Designing a minibinder for a DhaL domain-containing protein

A proline in a loop, beside a helical surface rich in methionine and lysine, marks the binding site on this DhaL domain-containing protein from the Terrabacteria group. The binder is a 63-residue minibinder that presents two helices to the site. Every structure and outcome described here is computed, not measured.

Target sequence, possibly one domain of the protein: MSETVNAATLIAILKETAAGWSRHSDEIRQLDAIVGDGDMGVTVELGSKAMIDYLANPAEEDIGKLLMKCGMQVNKASPSTFGTLLASAFMEAGKAALGRKEIGVKDLSLLGQGAIDGVKKRGKAEVGEKTMIDSLVPAVGAFQHTLTKGADAKMAIEAAIKAAKAGMEATVKMKAKFSRASYRQDGGIGVQDAGATAMYYLIEAFGRSLAAYV

Starting binder: EEFSVRSLRRIIERLRRIFDKLEEAFDNVTNDEELDEVIEIFFALLMALFEAQEIIKREKRRR

Structure prediction before any mutation:
């Protein structure tokens, strides 16, 4: 492990992440209008702004608390199902980094697992059920697997982004078990899941920013 | 009907102010048990806000 990320660097990464994520709010809003719960575009727009506002002047050096406070911001202004699960992901990921002022590649793997645990703790979905899990789980799995093969952090990040994208695209063929899409006669088949799309773009923005620092 | 929506909006405003106090309390936890308690209260509050907003959305559609 040749490089770590401290709180100041993580703040920069999270600000870039929120900005990158927000650029996709229109696409997410359009998907949400077809098959979603009607709250995804607002969550991305207001959540990214709330993160940026919080991160503009934080005095926080504890990486765990930083992540947990970001989670608290995402859904506060406009509570939504997606925002609640995302906040839970931030909370559980943050618990894995409490007391830490620096994190490395092994910590990133634990943060990813924490994010999965957080979503599953407050949600009921499994892979294949047309949700944000369909992007998140493949991404974390690919990251962890690539590291066990001896790849560097940048290769593991790229693998995670690619797996998240593939997971998002795979939702086109899935029947929704949850959300308003589950009430459709076709179960939302033929339309990419808005939650998986929002999660993919969050993972992509985070991964691309992180790659510049590792 | 209108009174119900107005009352819910007022409740949402109060819940948002409680969020700010929870964020402050979060900085003052001294152990894992206190941390877990604050986290659970945060999500209970978040679910209450979500439910209140859903009720308002349904009442607006009826109008």
């Amino acid at each position: 492990m040749s490089e770590t990320v401290n709180a100041a660097t993580l703040i920069a990464i999270l600000k870039e992440t929120a900005a990158g994520w927000s650029r996709h709010s229109d696409e997410i809003r359009q998907l949400d209008a077809i098959v979603g719960d009607g709250d995804m575009g607002v969550t991305v727009e207001l959540g990214s702004k709330a993160m940026i506002d919080y991160l503009a002047n934080p005095a926080e050096e504890d990486i765990g608390k930083l992540l947990m406070k970001c989670g608290m911001q995402v859904n506060k202004a406009s509570p939504s199902t997606f925002g609640t699960l995302l906040a839970s992901a931030f909370m559980e990921a943050g618990k894995a980094a409490l007391g830490r002022k620096e994190i490395g590649v092994k910590d990133l793997s634990l943060l990813g697992q924490g994010a999965i645990d957080g979503v599953k703790k407050r949600g009921k979905a499994e892979v294949g059920e047309k949700t944000m899990i369909d992007s998140l789980v493949p991404a974390v799995g690919a990251f962890q697997h690539t590291l066990t093969k001896g790849a560097d952090a940048k290769m593991a990040i790229e693998a995670a982004i690619k797996a998240a994208k593939a997971g998002m695209e795979a939702t086109v063929k899935m029947k929704a078990k949850f959300s308003r899409a589950s009430y459709r006669q076709d179960g939302g088949i033929g339309v990419q899941d808005a939650g998986a799309t929002a999660m993919y773009y969050l993972i992509e923005a985070f991964g691309r920013s992180l790659a510049a620092y590792v | 009907e209108e009174f119900s929506v107005r009352s819910l909006r007022r409740i949402i405003e109060r819940l948002r102010r409680i969020f700010d106090k929870l964020e402050e309390a979060f900085d003052n936890v001294t152990n894992d048990e206190e941390l877990d308690e604050v986290i659970e209260i945060f999500f209970a509050l978040l679910m209450a806000l979500f439910e209140a907003q859903e009720i308002i959305k349904r009442e607006k559609r009826r109008r």

At the start, the binder's first helix lays F26 against target K65, M68 and K69, while E23 and D27 form salt bridges with target K76 and K69. On the second helix, binder F42 and F43 share target M91, and L46, L49, F50 and Q53 gather around the proline, P79. All substitutions are in the binder, and each trial is made on, and compared with, the running best.

Trial 1. Q53H is predicted to be neutral. Histidine rests against target P79 as glutamine did, so the ring appears to add nothing useful. The starting design remains the running best.

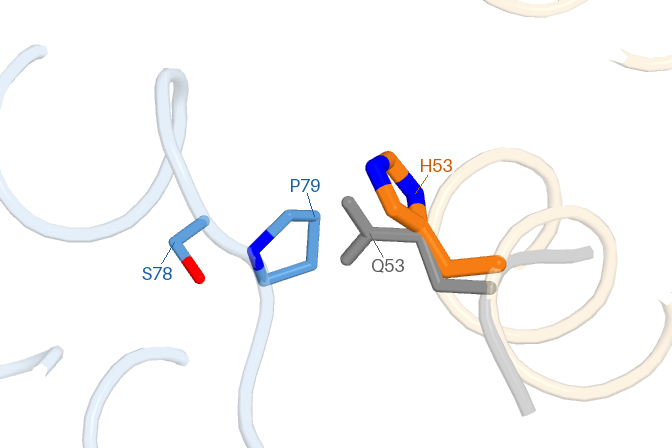
Q53H near target S78 and P79, with the old side chain in gray, the new one in orange and target residues in blue. Each close-up shows one of several predicted models, with close polar atoms joined by dashes; a bond that most other predictions lack is treated as absent in the text.

Trial 2. With I39V and F50I together, predicted affinity rises sharply. The shorter side chain at binder position 39 trades target M68 for M91, while I50 keeps the phenylalanine's contacts with target P79 and S80. Smaller hydrophobic residues may let the helix seat better, but neither substitution can be credited alone. Both are carried forward in the new running best.

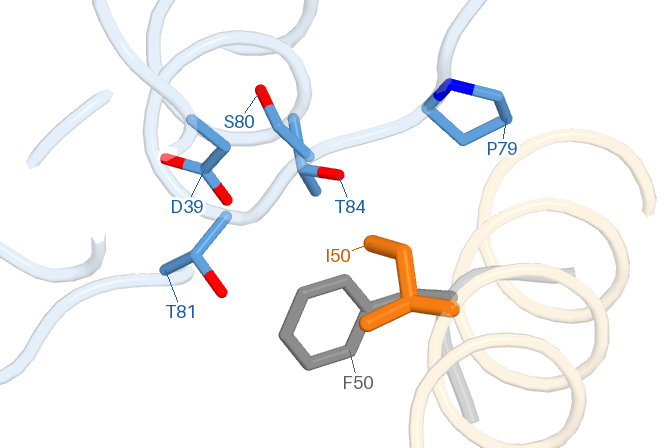
F50I with target D39, P79, S80, T81 and T84.

Trial 3. V39A is expected to hurt badly. Valine lies against target M91, whereas alanine only grazes M91 and R122. Binder F26 also leaves target K65, M68 and K69 for M91, and binder D36 comes near the like-charged target E92. A methyl group is probably too small to support the surrounding packing, and V39 stays.

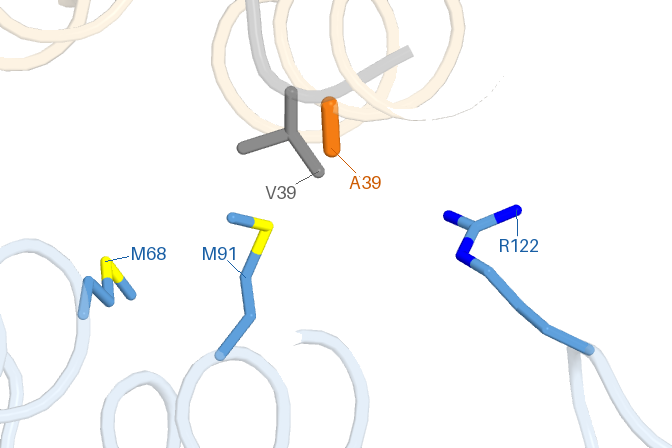
V39A with target M68, M91 and R122.

Trial 4. The pair L35P and L46H scores far below the running best. The leucines contact target M68 and P79 respectively, but the variant cannot be placed reliably on the target. Proline can disrupt a helix and histidine brings polarity to a hydrophobic contact, so either could contribute. Neither is kept.

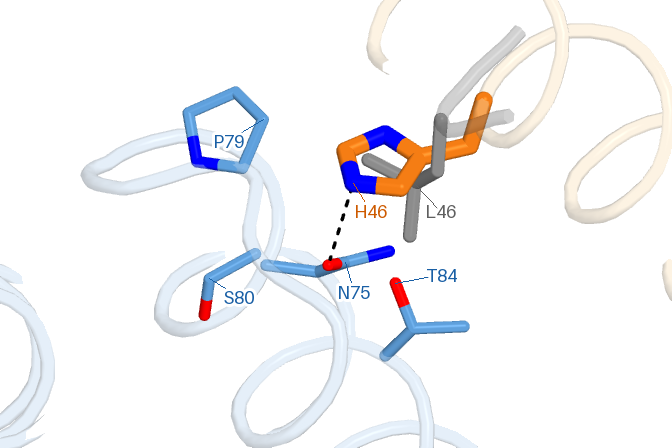
L46H with target N75, P79, S80 and T84.

Trial 5. F42L is predicted to be strongly deleterious. The phenylalanine spans target M72 and M91, and with leucine no dependable binding arrangement emerges. Methionine side chains pack well against aromatic rings, and leucine, although hydrophobic, probably lacks the reach and flat face needed here.

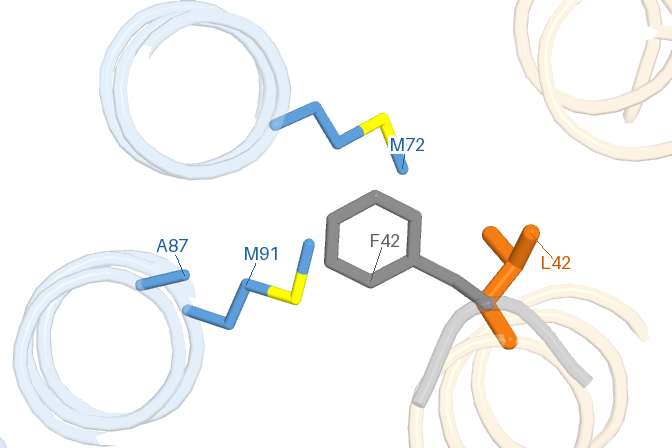
F42L with target M72, A87 and M91.

Trial 6. With F43Y, predicted binding is reduced. Phenylalanine sits among target T84, A87, S88, M91 and R122. Tyrosine adds hydrogen bonds to the side chain and backbone of S88 but loses A87 and M91, and binder V39 loses M91 too. Even with a new salt bridge from binder K57 to target D39, the polar gains apparently fail to repay the lost packing.

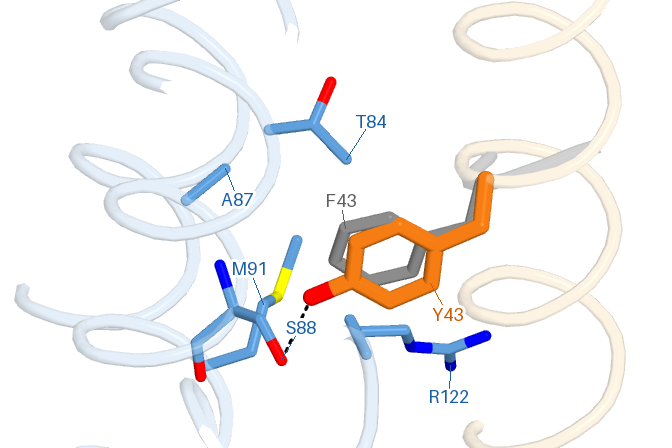
F43Y with target T84, A87, S88, M91 and R122.

Trial 7. L46H, now on its own, is expected to hurt. Histidine keeps the leucine's contact with target P79 and hydrogen bonds to the side chain and backbone of target N75, while binder V39 slips off target M91. The cost of burying a polar ring may outweigh those bonds. The milder loss than in trial 4 suggests that L35P added to the damage there.

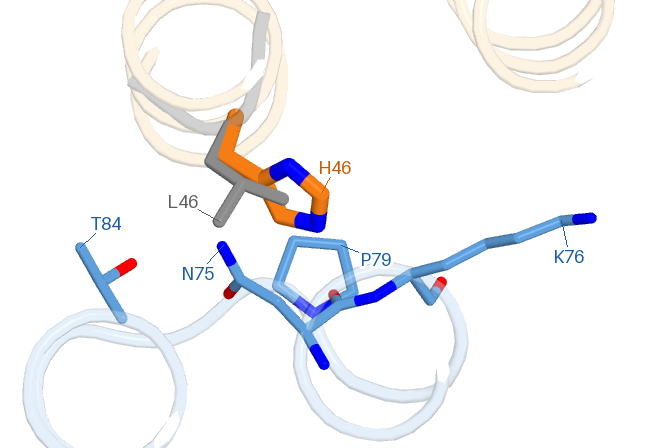
L46H with target N75, K76, P79 and T84.

Trial 8. When F19L is combined with F43V, predicted affinity falls steeply. Binder F19 lies along target K76, and F43 fills the patch around target S88 and M91. With both rings gone, the position of the binder is uncertain. Lost hydrophobic surface is a likely cause, though the two effects cannot be separated.

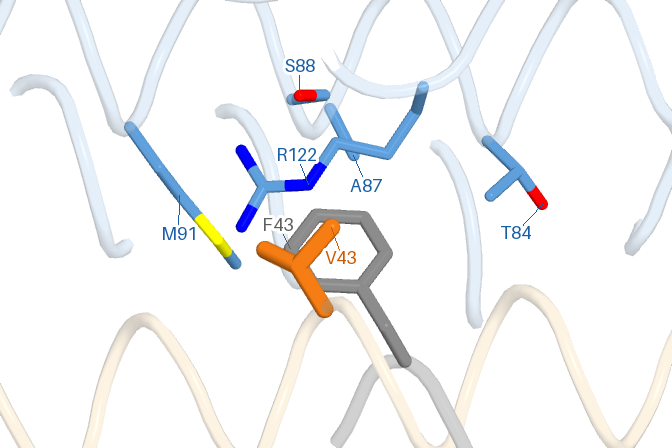
F43V with target T84, A87, S88, M91 and R122.

Trial 9. F42L with Q53W scores far below the running best. The ring between target M72 and M91 is removed again, and tryptophan replaces a glutamine that only brushes target P79. No trustworthy model of the complex results. F42L alone does as much, so Q53W provides no evident rescue.

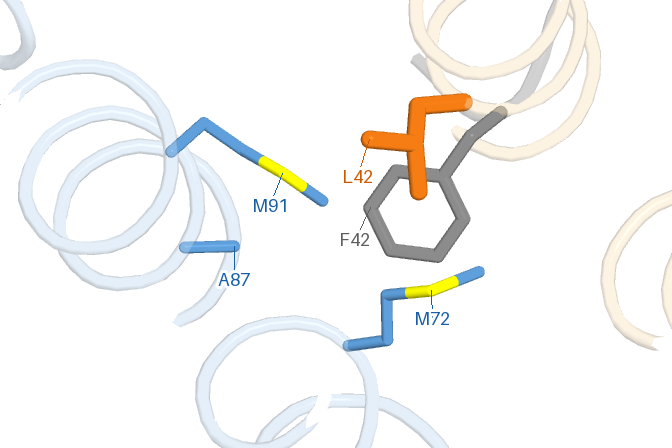
F42L with target M72, A87 and M91, the variant laid onto the earlier design's pose.

Trial 10. Together, L35W and Q53L are predicted to be highly deleterious. Where leucine meets target M68, W35 spreads across G64, M68, M91, G94, K95 and L98, and L53 settles against target P79. Meanwhile, binder F19 loses target K76, and F26 loses target K65 and K69. The bulky indole may displace the first helix, although it is not tested alone.

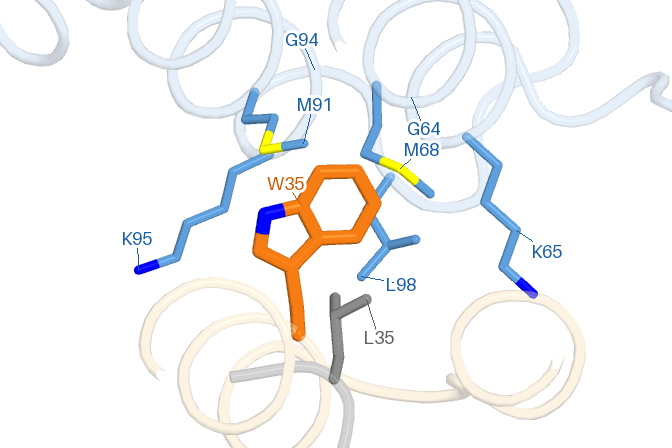
L35W with target G64, K65, M68, M91, G94, K95 and L98.

Trial 11. I50E leaves predicted binding essentially unchanged. Glutamate preserves the contacts with target P79 and S80 and adds hydrogen bonds to the side chain and backbone of target T81. These may just offset the cost of taking a charge out of water. The running best retains I50.

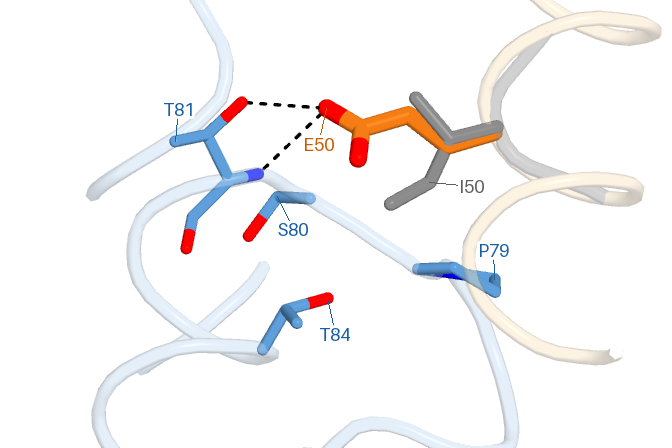
I50E with target P79, S80, T81 and T84.

Trial 12. E40D and I50W in combination are expected to hurt considerably. Aspartate maintains the glutamate's salt bridge to target R122, while tryptophan keeps target S80 but loses P79. A poor fit of the large ring against the loop would agree with trial 2, but the shorter acid may share responsibility.

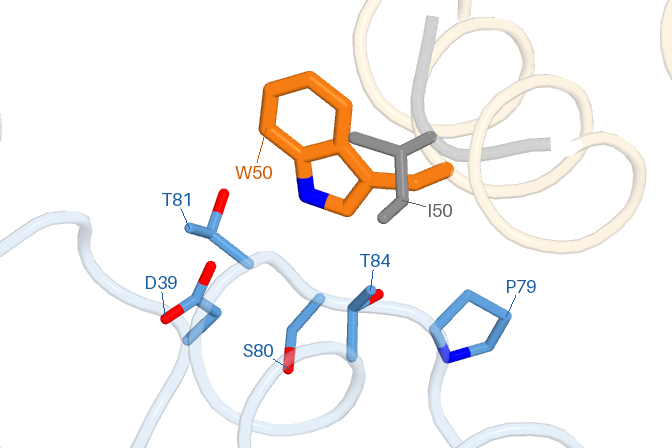
I50W with target D39, P79, S80, T81 and T84.

Trial 13. Predicted affinity falls with L46K. Lysine gives up the leucine's contact with target P79 and hydrogen bonds to the backbone of target N75 and S78. Binder L49 and I50 also lose P79, and binder R16 loses its bond to the target K76 backbone. As with histidine, new hydrogen bonds seem a poor exchange for a nonpolar side chain here.

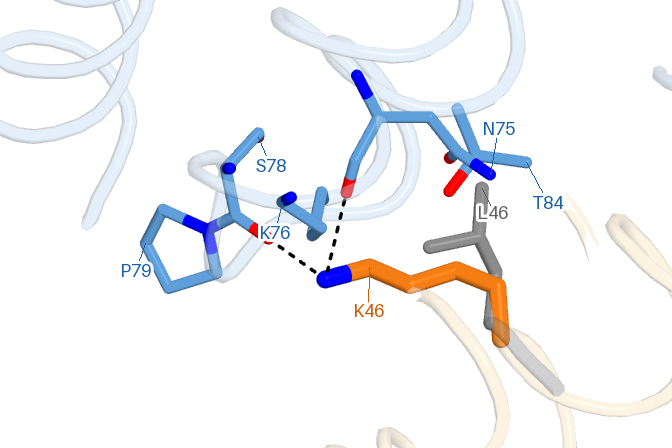
L46K with target N75, K76, S78, P79 and T84.

Trial 14. With F42K, predicted binding is greatly reduced. The ring that joins target M72 and M91 gives way to a flexible, charged chain, and the binder has no well-defined placement. Together with F42L, this suggests that the methionines need a large hydrophobic partner.

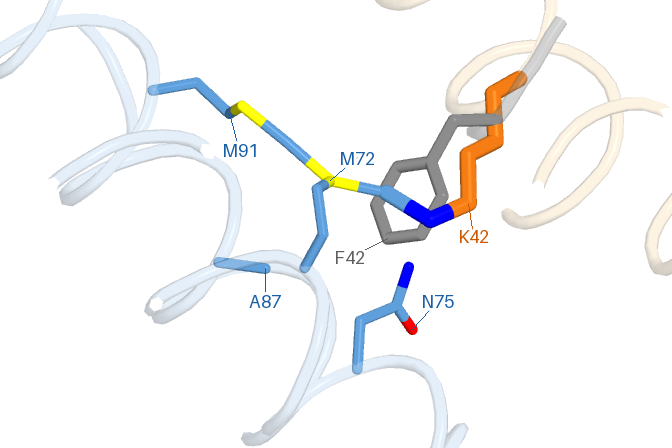
F42K with target M72, N75, A87 and M91.

Trial 15. F26Y scores far below the running best. Tyrosine touches target K65, M68, K69 and M72 just as phenylalanine does, and the only contact lost is between binder V39 and target M91. The hydroxyl finds no hydrogen-bond partner on the target, which may be costly, but the contacts do not explain so large a drop.

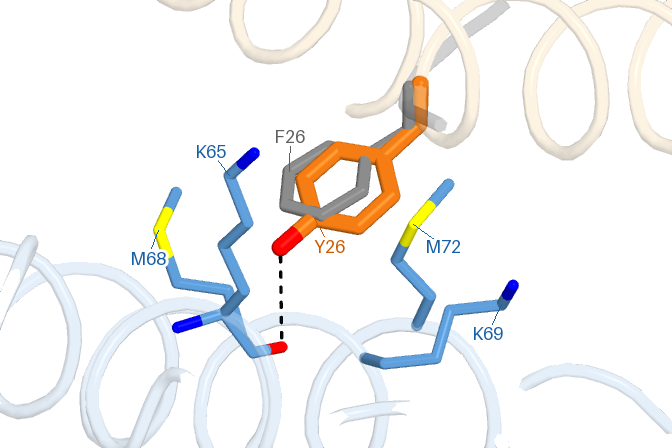
F26Y with target K65, M68, K69 and M72.

Trial 16. V29S is predicted to be beneficial. Neither valine nor serine at this binder loop position makes a lasting contact with the target, yet the binder shifts. Its E23 gains a salt bridge to target K69, L35 moves from target M68 to L98, V39 picks up M68, and R16 and F19 release target K76. The effect is presumably indirect, perhaps through a change in the loop that realigns the helices. S29 is carried forward.

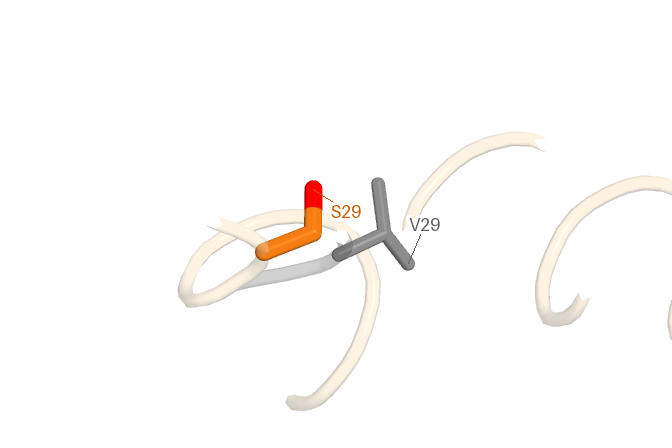
V29S, with no target residue close enough to be drawn.

The overall best design carries V29S, I39V and F50I. It scores far above the starting design, and its interface is predicted with confidence.

Final binder: EEFSVRSLRRIIERLRRIFDKLEEAFDNSTNDEELDEVVEIFFALLMALIEAQEIIKREKRRR

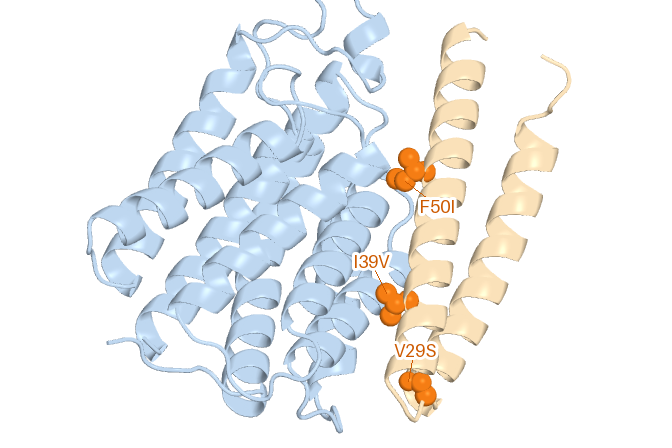
The final complex, with the target in pale blue, the binder in pale orange and side chains that differ from the start as orange spheres.

For this target, the predictions favor a hydrophobic core built on three binder phenylalanines: F26 against target K65, M68, K69 and M72, F42 between M72 and M91, and F43 against M91 and R122. Around them, they favor aliphatic side chains of moderate size, with valine over alanine at position 39 and leucine at 46. Position 50 accepts isoleucine or glutamate, and in the final model L46, L49 and I50 have moved from target P79 onto T84 and its neighbors. At the rim, binder acids E23, D27, E40 and E51 pair with target lysines, though their individual worth is untested. Serine is preferred to valine at loop position 29.

The predictions argue against tyrosine at 26 or 43, leucine or lysine at 42, and histidine or lysine at 46. Proline at 35 and tryptophan at 35 or 50 are also suspect, although they are tried only in pairs. On this surface, added hydrogen bonds are not expected to make up for disturbed hydrophobic packing.